Biochemist: The target is UPF0235 protein Mvol_0252 from Methanococcus voltae, and the binder is a nanobody.
Target sequence: MSKSAELTKLLDEVVKEASNGVYVNIDVSTNAKKNEIGKINEWRKRLEIRIKQQPVEGKANKAILKFIKSELNLKTDVEIATGSTNSQKTLFFKDLDKNTILKKLNLLNSID
Starting nanobody: EVQLVESGGGLVQAGGSLRLSCVASGISLGYLWTAWYRQPPGNERDWVATILFQNKKYADSVKGRFTVSRDNAKNTLYLQMNSLEPEDTATYYCWDHYNKIWGQGTLVTVSS

Modelled complex:
């Protein structure tokens, strides 16, 4: 499998389109030096997210949602679909499609 | 217009180092799926390295000697090339995978 096809398959496992929005599988690390989007964990097929906040119930989740909304410059709130008490979480972006999420992540160019 | 402009090529002795730069305009690199390719004289373009998010992949021939990186503040993709060999002589191109855009290339010549 070519490196390009391998990466495409990996990205499709992380970012999944549904009829009413887009799911993004993440893996969260707390107590980080800064909030950031990390690498795709190829084994777990999840996008690593680093959050400065401690792993106190509720604080990390709020920080993740605030960070992602701001980082992607979204108008609407991001939701945690699964894994609210687990480092392995799935985010949901209501009423957006996969290409829009990819553009917000600067994975696609929005050339007019 | 989207443009990728490579620089940093030149003549270097075997065992030496060079850092190539690819400055993007018209797009923000962000987490963009980008790559370095090289075209040795009289040959086809060969894949060298890829970056997607913080995931990095390398051709076997450069693994351990080359490092791809990205500086979003400067909107620039880098290729750090160490322990250069005459076989690394090529025109090096940066590539935007999703938008299918090549840079103009920068020539690297490694003398023995």
């Amino acid at each position: 499998m070519s490196k390009s096809a391998e990466l495409t398959k990996l990205l499709d496992e992380v970012v999944k389109e549904a009829s009413n929005g887009v799911y993004v599988n993440i893996d969260v690390s707390t107590n980080a030096k800064k909030n950031e989007i990390g690498k795709i964990n190829e084994w777990r097929k999840r996008l690593e997210i680093r959050i400065k906040q401690q792993p106190v119930e509720g604080k990390a989740n709020k920080a993740i949602l605030k960070f992602i909304k701001s980082e992607l410059n979204l108008k609407t709130d991001v939701e945690i679909a699964t894994g609210s008490t687990n480092s392995q979480k799935t985010l949901f972006f209501k009423d957006l499609d996969k290409n829009t999420i990819l553009k917000k992540l600067n994975l696609l160019n929005s050339i007019d | 217009e989207v443009q990728l402009v490579e620089s940093g090529g030149g003549l270097v002795q075997a065992g030496g180092s060079l850092r190539l730069s690819c400055v993007a305009s018209g797009i923000s690199l962000g987490y963009l799926w980008t790559a370095w390719y090289r075209q040795p004289p009289g040959n086809e373009r060969d894949w060298v390295a890829t970056i997607l998010f913080q995931n990095k992949k390398y051709a076997d021939s450069v693994k351990g000697r080359f490092t791809v990186s990205r500086d979003n503040a400067k909107n620039t993709l880098y290729l750090q090339m160490n322990s250069l060999e005459p076989e690394d002589t090529a025109t090096y191109y940066c590539w935007d995978h999703y938008n299918k855009i090549w840079g103009q290339g920068t020539l690297v010549t490694v003398s023995s």
Residues are numbered sequentially along each chain, not by an antibody scheme. Structures and effects alike are computed, not measured: each reported effect rests on how a structure prediction model scores the interface.

Biochemist: The first variant combines Leu32 to Trp in CDR1, Thr50 to Val in CDR2 and Tyr98 to Ala in CDR3. In the starting template, Leu32 shares a backbone hydrogen bond with the target's Asn106 and lies against Asn106 and Leu107. Thr50 touches the target's Leu7, and Tyr98 covers Leu11, Leu107 and Leu108. What happens?

Structural biologist: The variant is predicted to bind much more tightly, and becomes the template. The nanobody shifts on the target. Trp32 now covers Leu11, Lys98 and Leu102 and hydrogen-bonds to Asn99, Val50 stays against Leu7, and Ala98 has no lasting contact. The larger aromatic surface at 32 may help, but the three substitutions can't be separated.

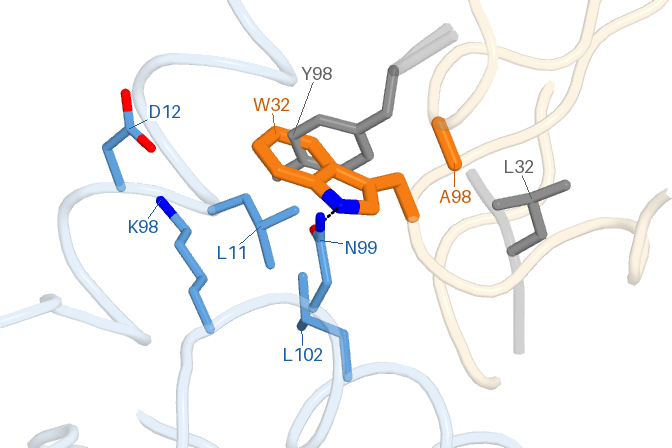
Leu32 to Trp and Tyr98 to Ala, with the old binder laid onto the new pose: old side chains gray, new ones orange, and target residues Leu11, Asp12, Lys98, Asn99 and Leu102 blue. Each close-up shows one of several predicted models, with close polar atoms joined by dashes; a bond that most other predictions lack is treated as absent in the text.

Biochemist: Next come Gly30 to Asp in CDR1, with Val50 to Ile and Asn55 to Val in CDR2. Gly30 offers a backbone hydrogen bond to the target's Asn106, and Val50 meets Leu7. Asn55 rests on Lys39 and Ile40, and hydrogen-bonds to the backbone of Ile40 and to Glu42.

Structural biologist: Predicted binding is severely reduced, so the template stands. The model finds no reliable placement for this variant, which leaves no new contacts to read. Valine's side chain can't replace asparagine's hydrogen bonds, a plausible contributor, though any of the three could be responsible.

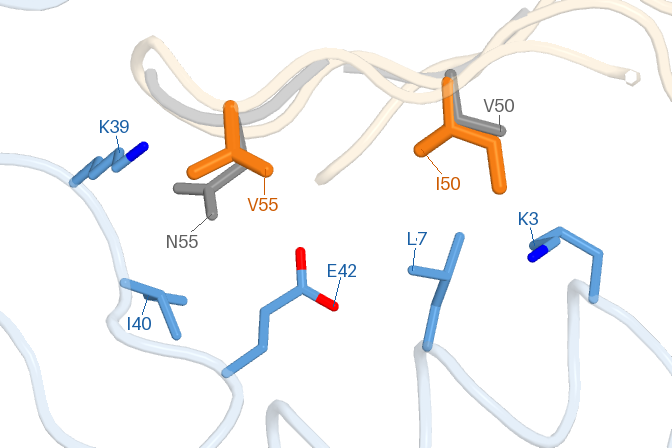
Asn55 to Val and Val50 to Ile, with the variant laid onto the earlier pose, near target residues Lys3, Leu7, Lys39, Ile40 and Glu42.

Biochemist: Now Tyr31 to Asn and Trp32 to Leu in CDR1, plus Ala98 to Val in CDR3. Tyr31 lies against the target's Asn99, Leu102, Lys103 and Asn106. Trp32 has the contacts it gained earlier, and Ala98 has none that last.

Structural biologist: This variant falls far behind in the prediction, and the template is kept. Again the modelled complex is too uncertain to supply contacts. Two aromatic side chains disappear at once, which probably costs contact surface, but their shares can't be told apart.

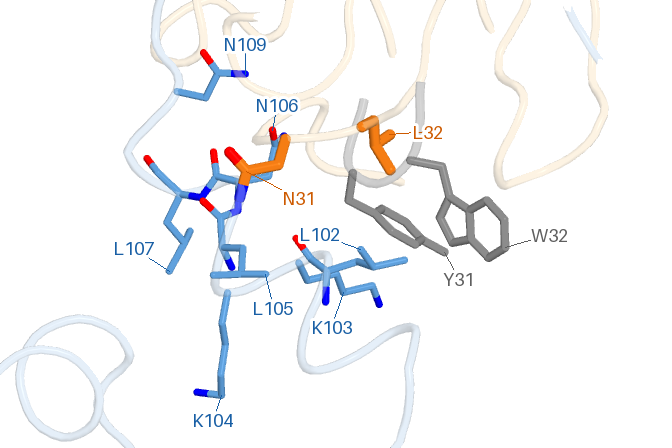
Tyr31 to Asn and Trp32 to Leu, with the variant laid onto the earlier pose, near target residues Leu102, Lys103, Lys104, Leu105, Asn106, Leu107 and Asn109.

Biochemist: A single substitution follows in CDR1: Ser28 to Thr. Ser28 has no steady contact with the target.

Structural biologist: Predicted affinity is higher, and Thr28 joins the template. It now touches the target's Lys103, perhaps because threonine carries an extra methyl group. Elsewhere, Leu52 reaches Leu10, the side chain of Lys56 hydrogen-bonds to the backbone of Asp112, and the backbone of Asn72 hydrogen-bonds to Ser110.

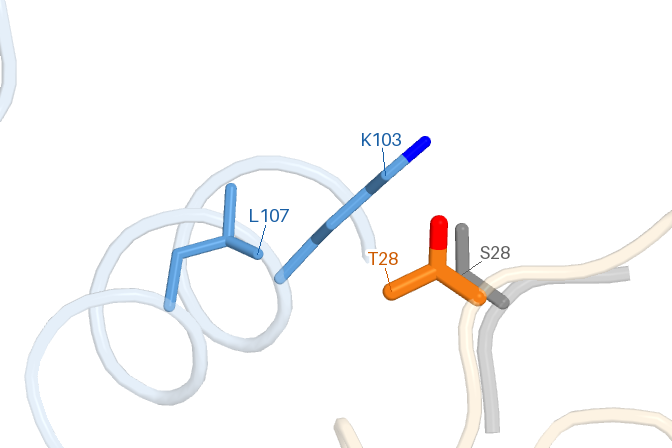
Ser28 to Thr, with target residues Lys103 and Leu107.

Biochemist: What about Gly30 to Tyr in CDR1 together with Phe53 to Tyr in CDR2? Gly30 still hydrogen-bonds through its backbone to the target's Asn106, while Phe53 sits among Ile40, Leu47, Leu102 and Leu105.

Structural biologist: The pair is predicted to bind much more weakly, and neither substitution is carried forward. No dependable pose emerges. Tyrosine would bring a polar hydroxyl to Phe53's greasy surroundings, a possible cause, but the bulk added at 30 is another.

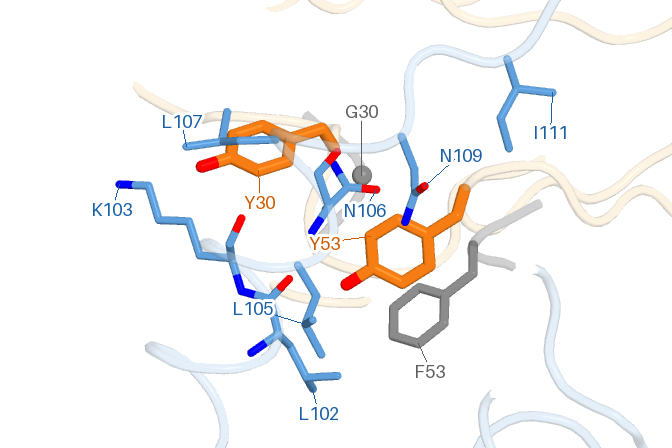
Phe53 to Tyr and Gly30 to Tyr, with the variant laid onto the earlier pose, near target residues Leu102, Lys103, Leu105, Asn106, Leu107, Asn109 and Ile111.

Biochemist: Then Leu29 to Met in CDR1 and Leu52 to Lys in CDR2. Leu29 has no steady target contact; Leu52 rests on the target's Leu10, Leu11 and Ile40.

Structural biologist: It underperforms in silico by a wide margin, so both leucines stay. The model can't place the variant with confidence. A charged lysine probably suits that oily patch poorly, although the change at 29 was made alongside it.

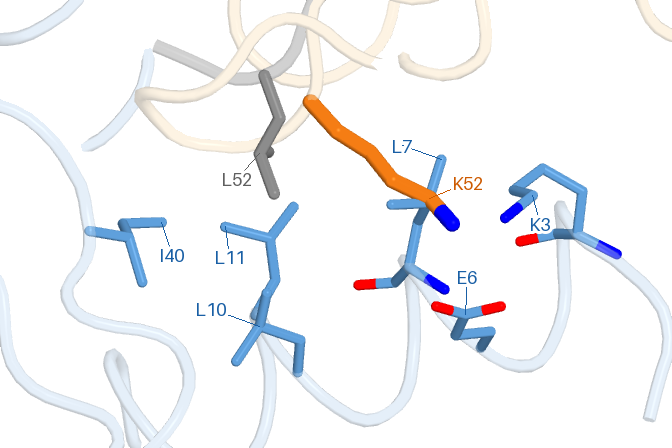
Leu52 to Lys, with the variant laid onto the earlier pose, near target residues Lys3, Glu6, Leu7, Leu10, Leu11 and Ile40.

Biochemist: Gln54 to Ile, in CDR2, is tried alone. Gln54's side chain hydrogen-bonds to the backbone of the target's Ile37 and lies along Gly38, Lys39 and Ile111.

Structural biologist: Predicted binding is essentially unchanged, and the template keeps Gln54. Ile54 touches the same three residues but gives up the hydrogen bond. Neighboring Phe53 gains Ile37 and Lys39 while losing Leu102, which may offset that loss.

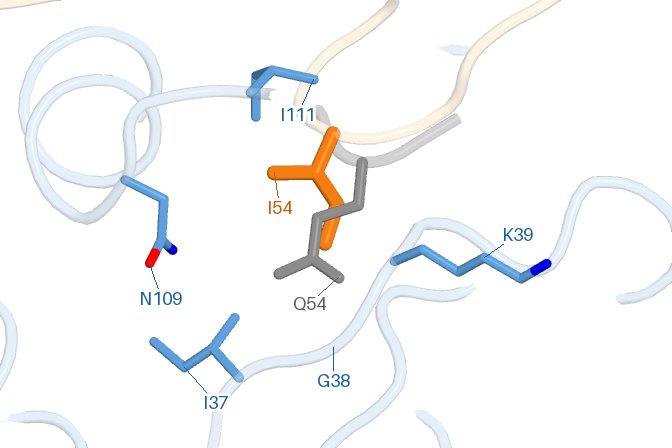
Gln54 to Ile, with target residues Ile37, Gly38, Lys39, Asn109 and Ile111.

Biochemist: Back in CDR1, Tyr31 to Asn is paired with Trp33 to Leu. Tyr31 touches the target's Asn99, Leu102 and Lys103, and Trp33 covers Ser4 and Leu7.

Structural biologist: Predicted affinity is much lower, and the template is unchanged. There is no trustworthy pose to inspect. Both replacements remove aromatic surface, a likely weakness, but the pair doesn't show which matters more.

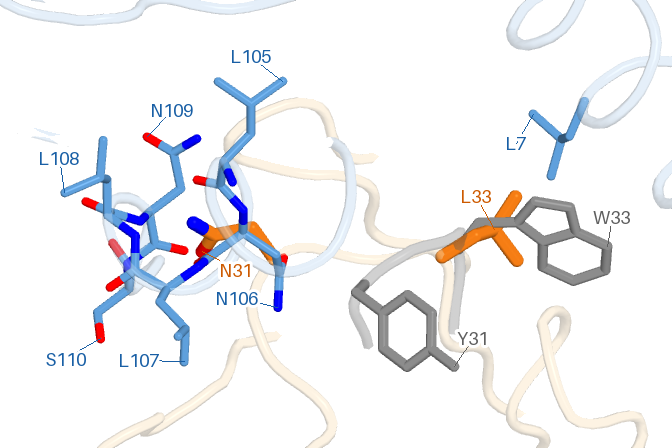
Trp33 to Leu and Tyr31 to Asn, with the variant laid onto the earlier pose, near target residues Leu7, Leu105, Asn106, Leu107, Leu108, Asn109 and Ser110.

Biochemist: The same pair returns with Val50 to Thr in CDR2, restoring the starting residue there. Val50 touches the target's Leu7.

Structural biologist: This variant also comes out far behind in the prediction, and is set aside without a reliable pose. Threonine at 50 doesn't rescue the pair. Its own effect stays hidden behind the loss of two aromatics.

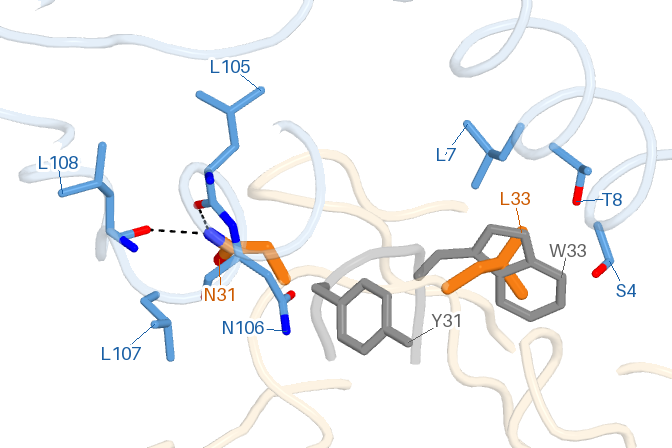
Trp33 to Leu and Tyr31 to Asn, with target residues Ser4, Leu7, Thr8, Leu105, Asn106, Leu107 and Leu108.

Biochemist: Lys57 to Leu is a single substitution in CDR2. Lys57 lies on the target's Leu7 and forms a salt bridge with Glu42.

Structural biologist: The variant outperforms the template in silico and replaces it. Leu57 makes only light contact with Lys3, Leu7 and Glu42, and the salt bridge is gone. Asn55 also loses its hydrogen bond to Glu42, while Tyr31 gains one to Lys103. These contacts don't clearly explain the improvement.

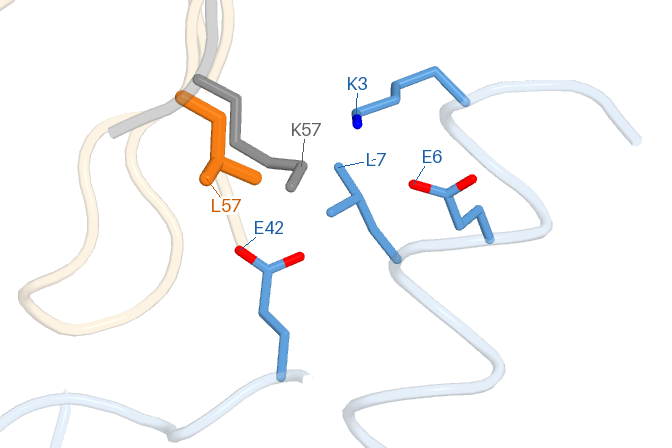
Lys57 to Leu, with target residues Lys3, Glu6, Leu7 and Glu42.

Biochemist: Three loops change next: Trp33 to Ile in CDR1, Val50 to Thr in CDR2 and His97 to Phe in CDR3. Trp33 covers the target's Ser4 and Leu7, Val50 meets Leu7, and His97 hydrogen-bonds to Thr8.

Structural biologist: Predicted binding drops sharply, and all three original residues remain. The variant has no well-defined pose. Phenylalanine's side chain can't replace histidine's hydrogen bond, and isoleucine is smaller than tryptophan; either could contribute.

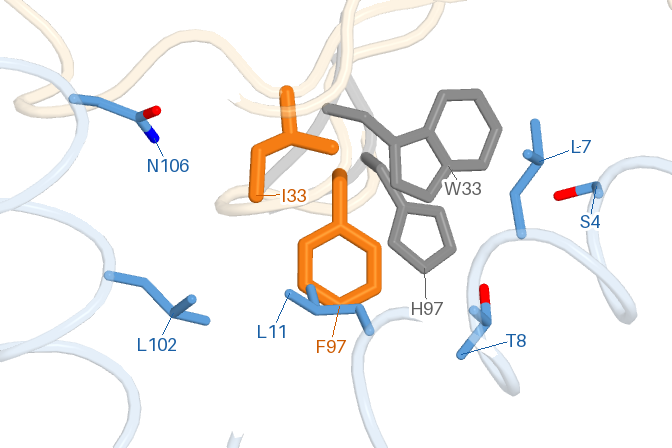
Trp33 to Ile and His97 to Phe, with target residues Ser4, Leu7, Thr8, Leu11, Leu102 and Asn106.

Biochemist: Now Thr28 to Ile in CDR1, with Ile51 to Ala and Leu57 to Ala in CDR2. Thr28 currently rests on the target's Leu107, Ile51 on Ile111, and Leu57 only grazes Lys3, Leu7 and Glu42.

Structural biologist: The variant is predicted to bind more weakly, a plain loss rather than a collapse, so the template holds. Ile28 makes slight contact with Lys103, Ala51 with Ile111 and Ala57 with Lys3. Tyr31 touches Asn99 but loses its hydrogen bond to Lys103, and Gln54 leaves Ile111. The smaller alanines may simply cover less, though the effects are not separated.

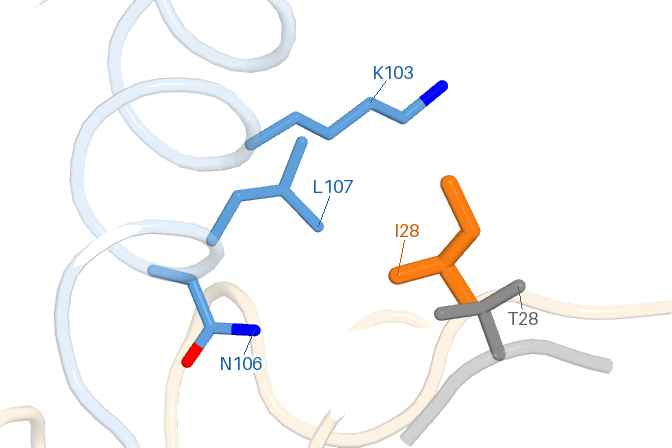
Thr28 to Ile, with target residues Lys103, Asn106 and Leu107.

Biochemist: Trp32 to Arg is tested alone in CDR1. Trp32 lies against the target's Leu11, Lys98 and Leu102, with a hydrogen bond to Asn99.

Structural biologist: Predicted affinity is far lower, and Trp32 stays. The pose is unreliable. One likely problem is charge: arginine would sit near the positive Lys98 in the place of a neutral aromatic.

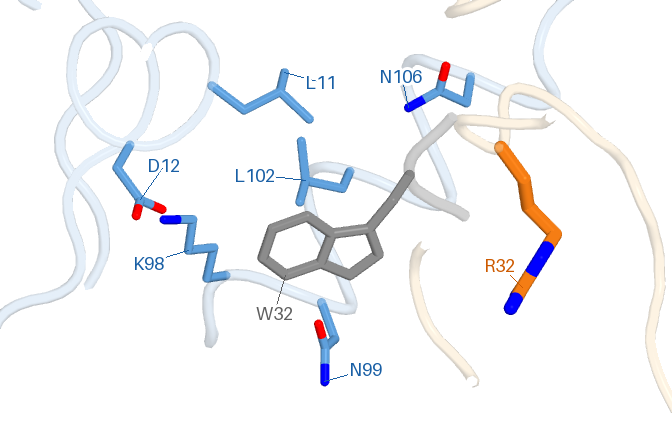
Trp32 to Arg, with the variant laid onto the earlier pose, near target residues Leu11, Asp12, Lys98, Asn99, Leu102 and Asn106.

Biochemist: And Gly30 to Lys alone, also in CDR1? Gly30 makes only slight contact with the target's Asn106.

Structural biologist: It is predicted to bind much more weakly, so Gly30 is retained. Lys30 does form a salt bridge with Glu71, but Tyr31 loses its hydrogen bond to Lys103, and Trp32 loses Lys98 and its hydrogen bond to Asn99. Those losses may outweigh the new charge pairing.

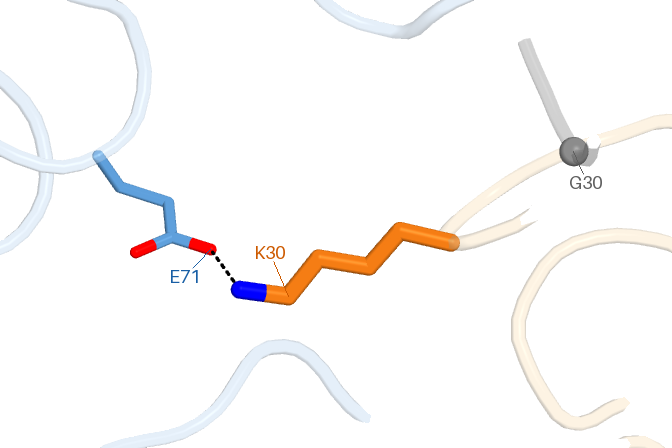
Gly30 to Lys, with the old binder laid onto the new pose, and target residue Glu71.

Biochemist: Gly30 to Lys and Trp32 to Arg are then made together. The template still has Gly30 grazing the target's Asn106 and Trp32 on Leu11, Lys98, Leu102 and Asn99.

Structural biologist: Together they come out ahead in the prediction, and both enter the template. The nanobody shifts again. Lys30 pairs with Glu71, and its backbone hydrogen-bonds to Asn106; Arg32's side chain hydrogen-bonds to the backbone of Asn106. Thr28 meets Asn106, and Tyr31 swaps Lys103 for Ile37 and a hydrogen bond to Glu71, while Ile51 leaves Ile111. The two substitutions seem to depend on each other in this new placement.

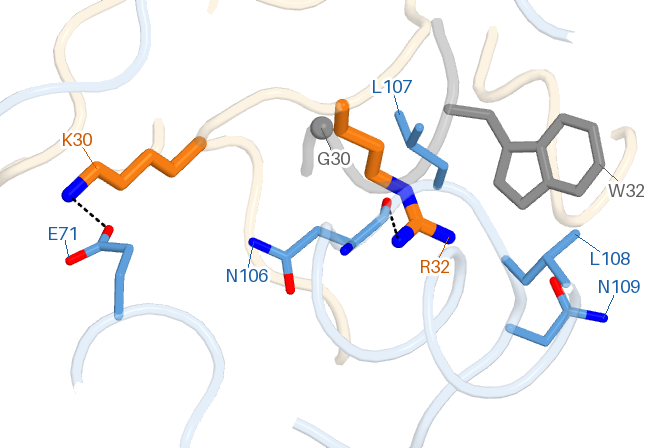
Trp32 to Arg and Gly30 to Lys, with the old binder laid onto the new pose, near target residues Glu71, Asn106, Leu107, Leu108 and Asn109.

Biochemist: From that template, Ile27 to Asn and Trp33 to Ser in CDR1 are joined by Asn99 to Ala in CDR3. Ile27 has no steady contact. Trp33 covers the target's Ser4, Leu7, Thr8 and Leu11, and Asn99 hydrogen-bonds to Asn109.

Structural biologist: Predicted binding is greatly reduced, and the template stays put. Only faint contacts remain: Asn27 with Asn106, Ser33 with Leu107 and Ala99 with Asn109. Thr28 also leaves Asn106, and Leu52 leaves Leu11. Serine is far too small to cover what tryptophan covered, a probable factor among three.

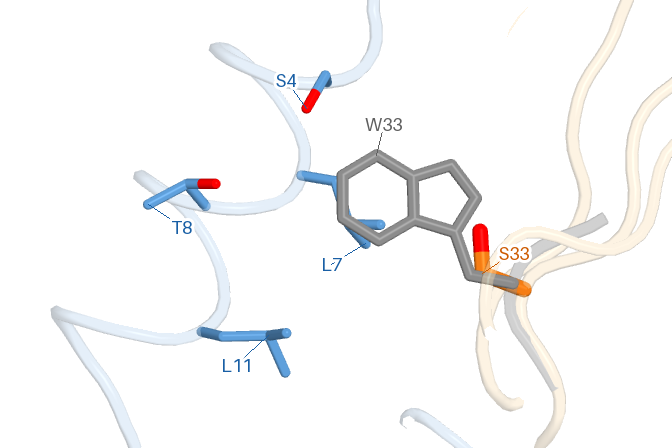
Trp33 to Ser, with target residues Ser4, Leu7, Thr8 and Leu11.

Biochemist: Phe53 to Tyr returns, now alone in CDR2. Phe53 lies among the target's Ile37, Ile40, Leu47, Leu105 and Leu107.

Structural biologist: The variant is predicted to bind much more weakly, with no dependable pose, and Phe53 remains. The added hydroxyl is the only chemical difference, so its polarity in greasy surroundings is the likeliest reason.

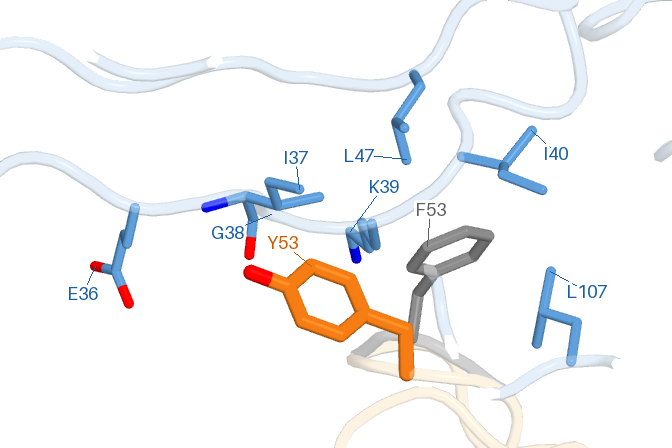
Phe53 to Tyr, with the variant laid onto the earlier pose, near target residues Glu36, Ile37, Gly38, Lys39, Ile40, Leu47 and Leu107.

Biochemist: Which design is best overall?

Structural biologist: The template that took on Lys30 and Arg32. It also carries Thr28, Val50, Leu57 and Ala98, and is predicted to bind far more tightly than the starting nanobody.
Final nanobody: EVQLVESGGGLVQAGGSLRLSCVASGITLKYRWTAWYRQPPGNERDWVAVILFQNKLYADSVKGRFTVSRDNAKNTLYLQMNSLEPEDTATYYCWDHANKIWGQGTLVTVSS

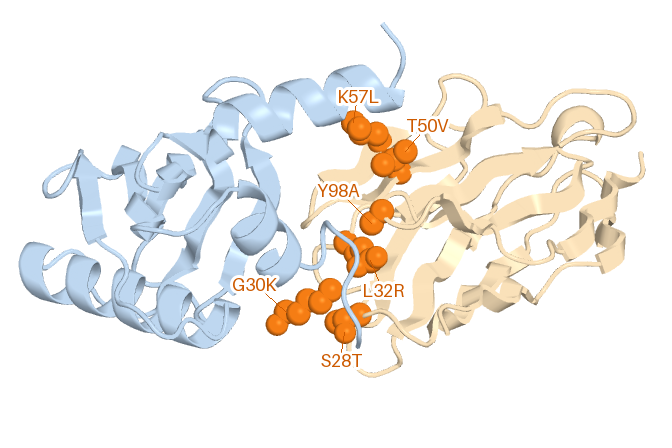
The whole final complex, with the target pale blue, the binder pale orange, and the side chains that differ from the start as orange spheres.

Biochemist: So what does this target want from a binder?

Structural biologist: The predictions favor a greasy core with polar contacts around it. Phe53 is the clearest requirement: it fills a pocket lined by the target's Ile37, Ile40, Leu47, Leu105 and Leu107, and even tyrosine is costly there. Trp33 covers Ser4, Leu7, Thr8 and Leu11; leucine, isoleucine and serine all accompany large losses, though never alone. Leu52 and Val50 add small greasy contacts, and a charge at 52 looks unwise, with similar doubt.

At the edge, Lys30 pairs with the target's Glu71 and Arg32 holds the backbone of Asn106. They are best treated as a unit, since each fails alone in the earlier placement. Tyr31 also reaches Glu71, and asparagine there appears only in losing combinations. Asn55 and Asn99 supply hydrogen bonds worth keeping, though neither is tested alone. Threonine at 28 is favored over serine. Position 54 is more tolerant, at least of isoleucine, and at 57 leucine is favored over lysine despite the lost salt bridge.

The predictions therefore advise against polar groups in the Phe53 pocket, against shrinking Trp33, and against judging a charged residue by its new salt bridge alone.